# Editing a minibinder against a bacterial transcriptional repressor

Target repressor: MTRKTEQRSAIHEVLKAAEGPLSVPEILIRAQELVPGLGTATVYRNIKMAIKEGHLATVDVPGEPVRYEAAGQHHHHHFKCLACGKVYDIEGCFEALDRLAPRDYQVEGHELTLYGRCSACRTPSIF

Starting binder, 75 residues: NELLRRFRRLRPNYVVLDPRRGVPTPLVAVVAARDRAGRHDYADILIRLGDDAYALISLRMPGPDPAAVAERVLQ

A model of the two together, with the target as the first chain:
């Protein structure tokens, strides 16, 4: 087992375990817990190769830096926490959103992004 | 609104709608946009759901007209 194989595996495991798409800084921090001393350049190189190989996909969240996730995901909806910046996957069917287009337009797809505060960033209630 | 200022910097061609008198509207903006790779056109519809809560609906369509989309959404 080589160091390069260990680094690649750590990045893939981080993305597979995540609750949503991750930015490069988020990948780096989590992968460094598995492979101490892992550098930013190594993360970028491994992501680029994994996309070429079809194992990872990019996620375009409007107004945000590019994020990455394991390929083969079947939903495109996301929640971004405005407090911590973490992005979560949301399951659901939102086909009715296509009705917001004018009648003469052919909607080829839709994406929904929600912004708010995640449960971890809300102030707990005191009973 | 910080989210709106961020969107204005990234999406300079958006239509900003004023609330109607006496009837508040949740619609914040409609913007014609492209994905990062420049392959697909979108109409981005930004809706305020509450304090610190927003929905961004991106509809993929060729040649979106933000004014026409905003008009439809307000109906």
């Amino acid at each position: 087992m080589t160091r390069k194989t260990e680094q690649r595996s750590a990045i893939h495991e981080v993305l597979k375990a995540a609750e949503g798409p991750l930015s490069v800084p988020e990948i780096l921090i989590r992968a460094q817990e598995l492979v101490p001393g892992l550098g930013t350049a190594t993360v970028y190189r491994n992501i680029k190769m994994a996309i070429k190989e079809g194992h990872l996909a990019t996620v375009d969240v409007p107004g945000e830096p590019v994020r990455y996730e394991a390929a083969g995901q079947h939903h495109h909806h996301h929640f971004k926490c405005l407090a911590c910046g973490k992005v979560y996957d949301i399951e659901g069917c939102f086909e009715a959103l296509d009705r917001l287009a004018p009648r003469d337009y052919q909607v080829e797809g839709h994406e929904l992004t929600l912004y708010g505060r995640c449960s971890a960033c809300r102030t707990p209630s005191i009973f | 609104n910080e989210l709106l200022r961020r969107f204005r910097r990234l999406r300079p061609n958006y239509v900003v709608l004023d609330p109607r008198r006496g009837v508040p509207t949740p619609l914040v903006a409609v913007v014609a946009a492209r994905d990062r790779a420049g392959r697909h056109d979108y109409a981005d519809i930004l809706i305020r759901l509450g304090d610190d809560a927003y929905a961004l609906i991106s509809l993929r369509m060729p040649g979106p007209d933000p004014a026409a989309v905003a008009e439809r959404v307000l109906q």

The binder's third strand pairs with the target strand around Glu108 to Tyr115. Beside this shared sheet, binder side chains cover a largely hydrophobic target patch of Leu97, Leu100, Ala101, Pro102 and Tyr105, while others reach the target loop around Asp60 and Pro62.

All structures and outcomes here are computed predictions, not measurements. Residues belong to the binder unless marked as the target's.

## 1. Pro26 to Asp, Asp44 to His

Neither loop residue Pro26 nor Asp44, on the second strand, has a steady target contact. The modelled interface improves, and this design becomes the current lead. His44 rests against target Pro62 while Asp26 stays unengaged, so the ring contact is the likelier contributor.

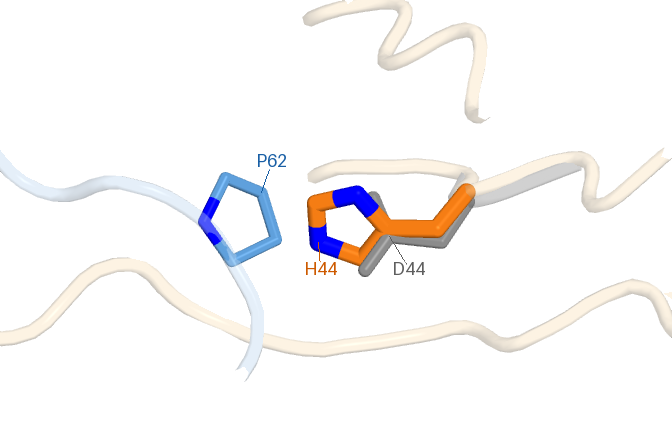
Asp44 to His beside target Pro62, with the old side chain gray, the new one orange and target residues blue. The close-ups each come from a single predicted structure, whose polar contacts are dashed; a bond that most other predictions lack is treated as absent in the text.

## 2. Ser58 to Thr, Val69 to Tyr

Ser58 pairs through its backbone with target Glu111; Val69, on the second helix, touches target Pro102. Predicted binding is much weaker. Thr58 keeps the pairing and Tyr69 spreads over target Ala101, Pro102 and Tyr105, but Arg36 loses its contacts. The large ring may push the binder out of position.

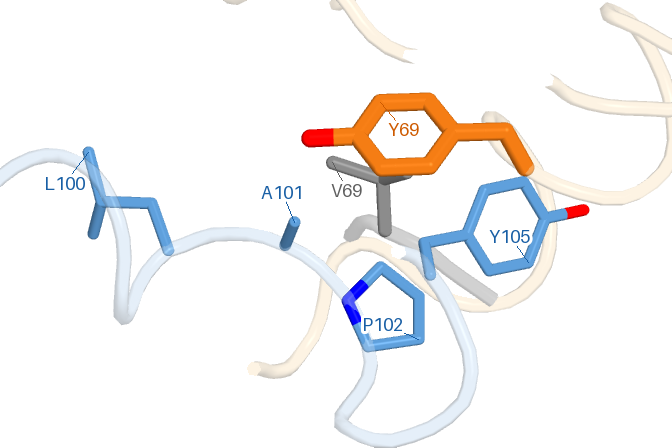
Val69 to Tyr near target Leu100, Ala101, Pro102 and Tyr105, with the old binder overlaid on the new pose.

## 3. Ala53 to Met, Met61 to Tyr

On the pairing strand, Ala53 grazes target Tyr115 and Gly116, and Met61 lies against target Tyr105. By the model, this design is far less likely to bind. It cannot be placed reliably, so contacts offer no explanation.

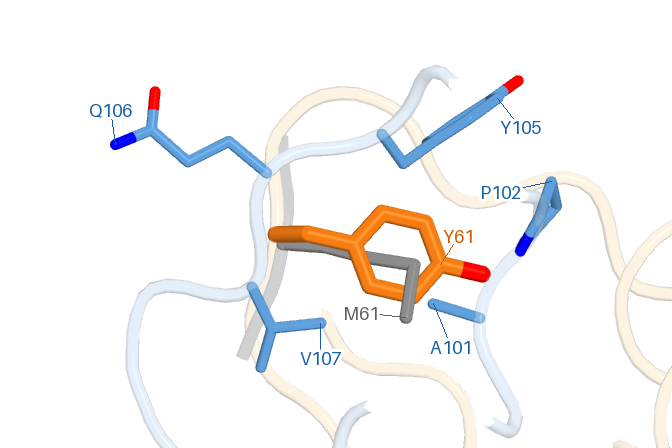
Met61 to Tyr among target Ala101, Pro102, Tyr105, Gln106 and Val107.

## 4. Ala53 to Leu, Leu56 to Gln, Ser58 to Lys

Ala53 is peripheral, Leu56 covers target Pro62 and pairs with target Thr113, and Ser58 pairs with target Glu111. Predicted affinity is much lower. The pairing survives, Gln56 hydrogen-bonds to target Tyr115, and Lys58 lies along target Glu111, while Leu53 remains marginal. A polar amide may cover proline less well than leucine does.

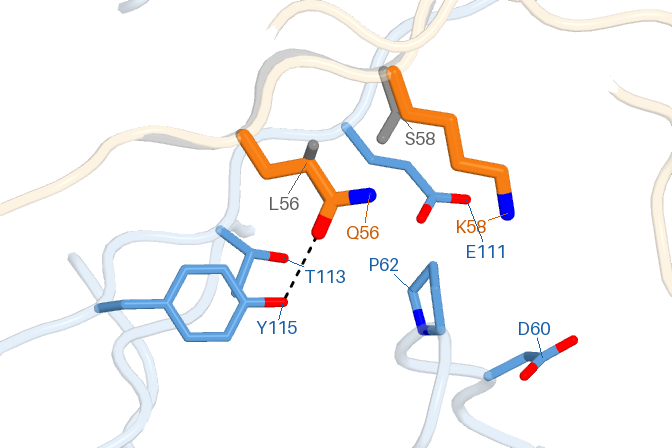
Leu56 to Gln and Ser58 to Lys near target Asp60, Pro62, Glu111, Thr113 and Tyr115.

## 5. His44 to Leu, Gly63 to Asp

His44 touches target Pro62, and loop residue Gly63 brushes target Tyr105. The pair is computed to be strongly unfavorable. Leu44 keeps the proline contact and Asp63 makes a backbone hydrogen bond to target Tyr105, so the contacts do not explain the drop.

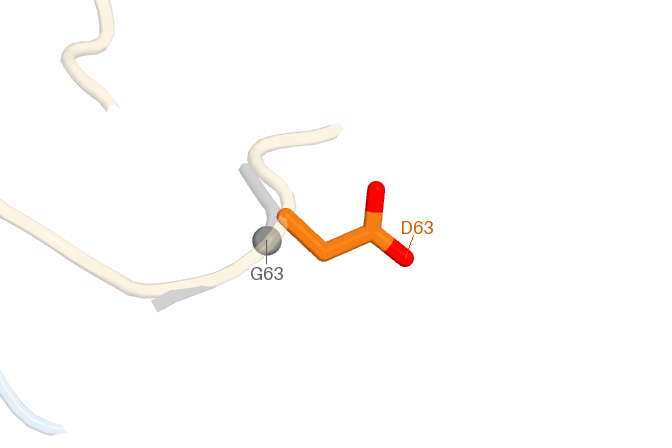
Gly63 to Asp, with no target residue close enough to draw.

## 6. Phe7 to Asn, Arg36 to Val

Phe7, on the first helix, covers target Pro62 and Gly63. Loop residue Arg36 forms a salt bridge with target Asp60, bonds to the target's Glu64 backbone and touches target Val66. The modelled interface deteriorates. Neither shorter replacement holds a contact, which probably loosens the grip on this loop.

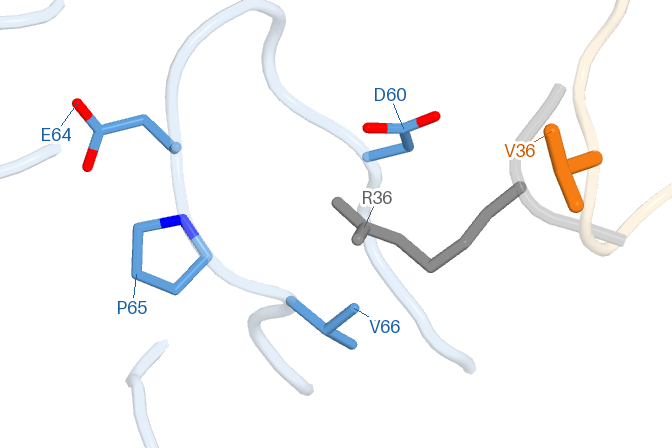
Arg36 to Val near target Asp60, Glu64, Pro65 and Val66.

## 7. Arg11 to Asp, Ile45 to Ala, Ala55 to Glu

Arg11 forms a salt bridge with target Asp60, Ile45 touches target Leu100, and Ala55 skims target Leu112 to Leu114. Predicted binding weakens sharply. The binder shifts, Asp11 and Ala45 lose contact, and Glu55 sits against target Leu112 and Leu114. Charge reversal, lost hydrophobic cover and an acid among leucines could each contribute.

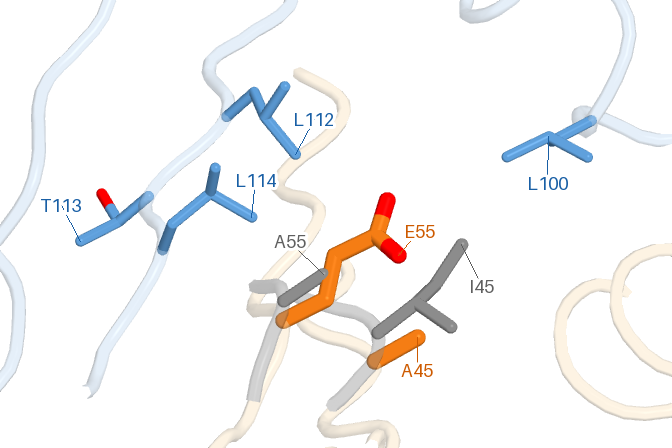
Ala55 to Glu and Ile45 to Ala near target Leu100, Leu112, Thr113 and Leu114.

## 8. Arg36 to Gly, Leu59 to Met

Arg36 holds the target's Asp60 loop, while Leu59 nestles against target Leu100, Ala101 and His110. Predicted affinity is lower. Gly36 makes no steady contact and Met59 no longer reaches the histidine; either loss may matter.

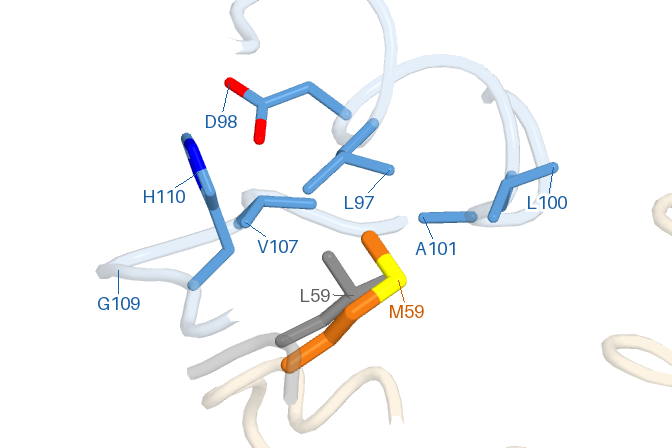
Leu59 to Met among target Leu97, Leu100, Ala101 and His110.

## 9. Tyr42 to Glu, Ile57 to Leu

Tyr42 just reaches target Glu111, and Ile57 lies on target Leu97 and Leu100. The design is less likely to bind, by the model. Leu57 keeps both contacts, Glu42 has none, and Arg60 loses a hydrogen bond to the target's Glu108 backbone. Repulsion between acids, or leucine's lower strand preference, may be responsible.

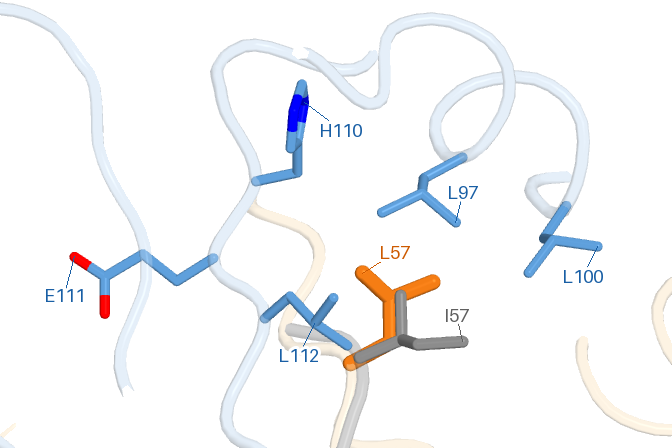
Ile57 to Leu near target Leu97, Leu100, His110, Glu111 and Leu112.

## 10. Arg36 to Tyr, Arg60 to Trp

Arg36 forms its salt bridge with target Asp60. Arg60 forms one with target Glu108 and pairs with the backbone there and at target Gly109. These edits are computed to be highly unfavorable. Trp60 preserves the pairing, but Tyr36 disengages and both salt bridges vanish, suggesting that rings cannot replace charge here.

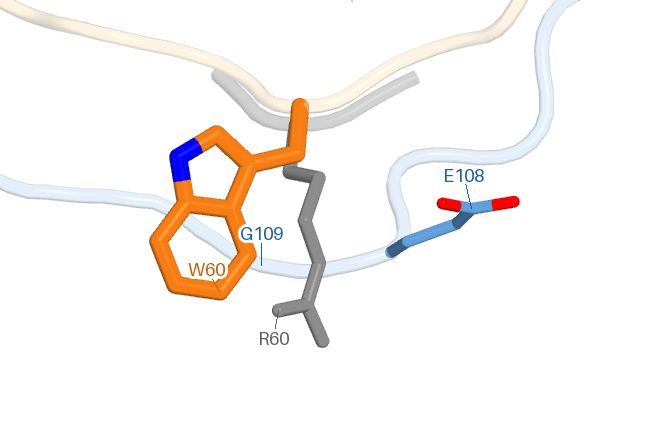
Arg60 to Trp beside target Glu108 and Gly109.

## 11. Leu27 to Asn, Val69 to Ala

Loop residue Leu27 has no steady target contact; Val69 touches target Pro102. Predicted binding is stronger, making this the current lead. Asn27 stays unengaged and Ala69 meets target Tyr105. Leu10 gains a backbone bond to target Gly63 and contact with target Tyr115, and Arg11 reaches target Pro62, though Arg36 loses its salt bridge. The binder may be settling into a better fit.

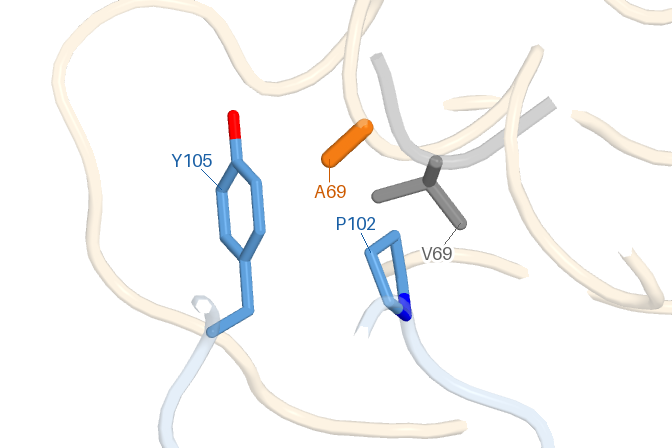
Val69 to Ala near target Pro102 and Tyr105, with the old binder overlaid on the new pose.

## 12. Leu59 to Ala, Met61 to Phe, Pro62 to Met

Leu59 covers target Leu100 and Ala101, Met61 touches target Ala101, Tyr105 and Val107, and Pro62 leans on target Glu108. The modelled interface deteriorates badly. Met62 adds backbone pairing with target Gln106, but Ala59 leaves the hydrophobic patch, Phe61 misses target Ala101, and Ile45 loses target Leu100. Poorer packing probably outweighs the added pairing.

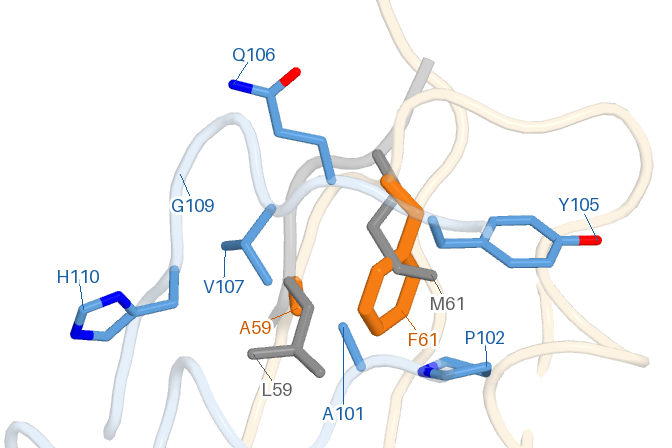
Met61 to Phe and Leu59 to Ala near target Ala101, Pro102, Tyr105, Val107 and His110.

## 13. Tyr14 to Met, Pro62 to Ser, Ala69 to Val

Loop residue Tyr14 has no steady contact, Pro62 meets target Glu108, and Ala69 meets target Tyr105. Predicted affinity is higher, and the design becomes the current lead. Ser62 pairs with target Gln106 and hydrogen-bonds to target Glu108, Val69 spans target Pro102 and Tyr105, and Met14 stays unengaged. Unlike proline, serine has a backbone NH, which plausibly helps extend the sheet.

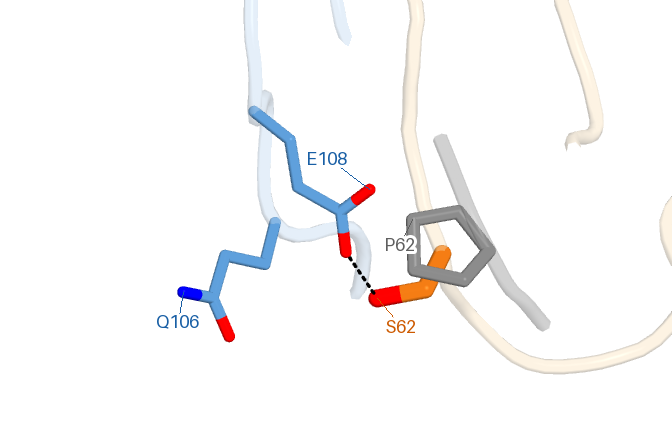
Pro62 to Ser beside target Gln106 and Glu108.

## 14. Leu10 to Tyr, Arg60 to Leu

Leu10, on the first helix, touches target Pro62 and Tyr115 and bonds to target Gly63; Arg60 has its salt bridge to target Glu108. Predicted binding is weaker. Tyr10 retains those contacts and Leu60 keeps the strand pairing, leaving the missing charge as a likely cause.

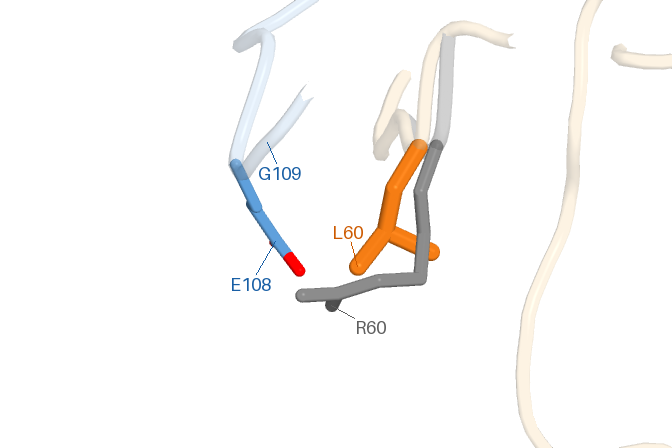
Arg60 to Leu beside target Glu108 and Gly109.

## 15. Arg60 to Tyr, Val69 to Phe

Arg60 engages target Glu108, and Val69 sits on target Pro102 and Tyr105. The combination is computed to be unfavorable. Tyr60 cannot form the salt bridge; Phe69 adds target Ala101, but Pro64 loses target Asp104 and Tyr105. Both lost charge and crowding are plausible reasons.

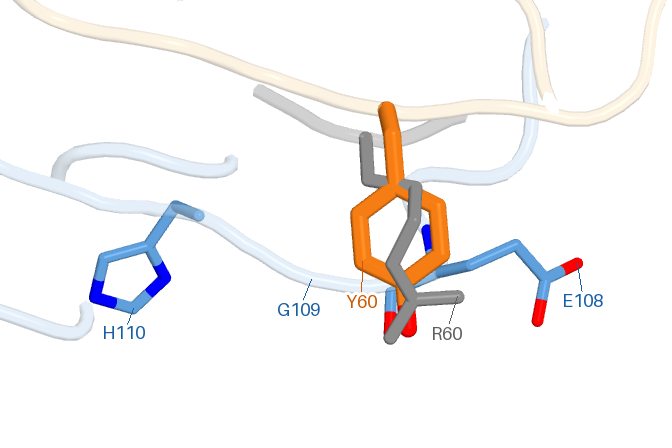
Arg60 to Tyr near target Glu108, Gly109 and His110.

## 16. Val69 to Met, Leu74 to Met

Val69 touches target Pro102 and Tyr105, while Leu74, near the chain's end, grazes target Leu100. Predicted affinity is about the same, so the current lead stays. Met69 keeps only the tyrosine contact and Met74 gains a backbone bond to target Leu100, changes that may offset each other.

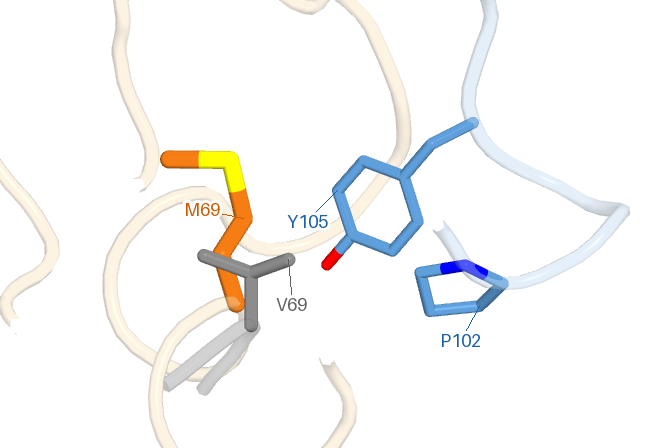
Val69 to Met near target Pro102 and Tyr105.

## 17. Met61 to Ile, Leu74 to Lys

Met61 lies between target Ala101 and Tyr105, and Leu74 skims target Leu100. By the model, binding is less likely. Lys74 remains marginal, Ile61 loses the alanine, and Arg60 loses a hydrogen bond to the target's Glu108 backbone. Branched isoleucine may fit less readily than flexible methionine.

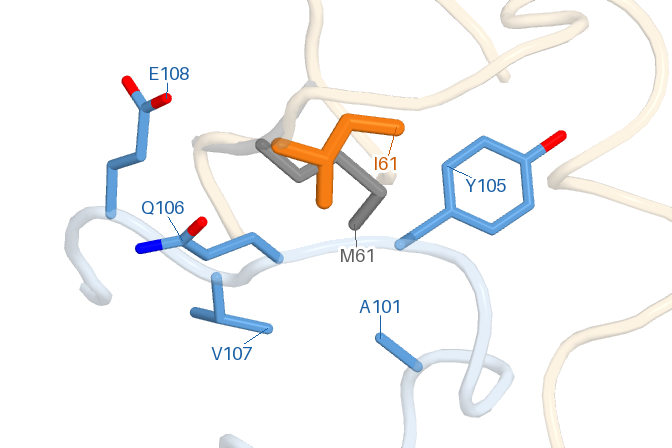
Met61 to Ile among target Ala101, Tyr105, Gln106, Val107 and Glu108.

## What this target wants

The best design comes from step 13: NELLRRFRRLRPNMVVLDPRRGVPTDNVAVVAARDRAGRHDYAHILIRLGDDAYALISLRMSGPDPAAVAERVLQ

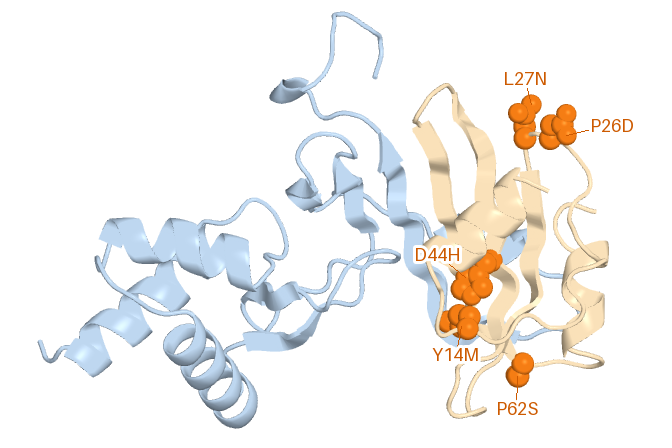
The final complex, with the target pale blue, the binder pale orange and side chains that differ from the start as orange spheres.

It carries Tyr14 to Met, Pro26 to Asp, Leu27 to Asn, Asp44 to His and Pro62 to Ser, with valine restored at 69. Its modelled interface is confident, and predicted binding is far stronger than at the start. Every step combines edits, so individual preferences are inferences.

The predictions favor a strand that pairs with the target from Tyr54 through Ser62, ending in a residue with a free backbone NH. Over the target's Leu97 to Tyr105 patch, they favor aliphatic side chains at Ile45, Ile57 and Leu59, flexible Met61, and a non-aromatic hydrophobic residue at 69. Leu10 and Leu56 supply hydrophobic cover for target Pro62.

They also favor positive charge facing the target's acids: Arg60 at target Glu108, and Arg11 at target Asp60 and Glu111. Designs replacing Arg36 fare worse too, although it is not among the final interface contacts.

The predictions argue against removing these arginines, trimming Ile45 or Leu59 to alanine, placing an acid at 55 against the target's leucines, and putting aromatic rings at 61 or 69.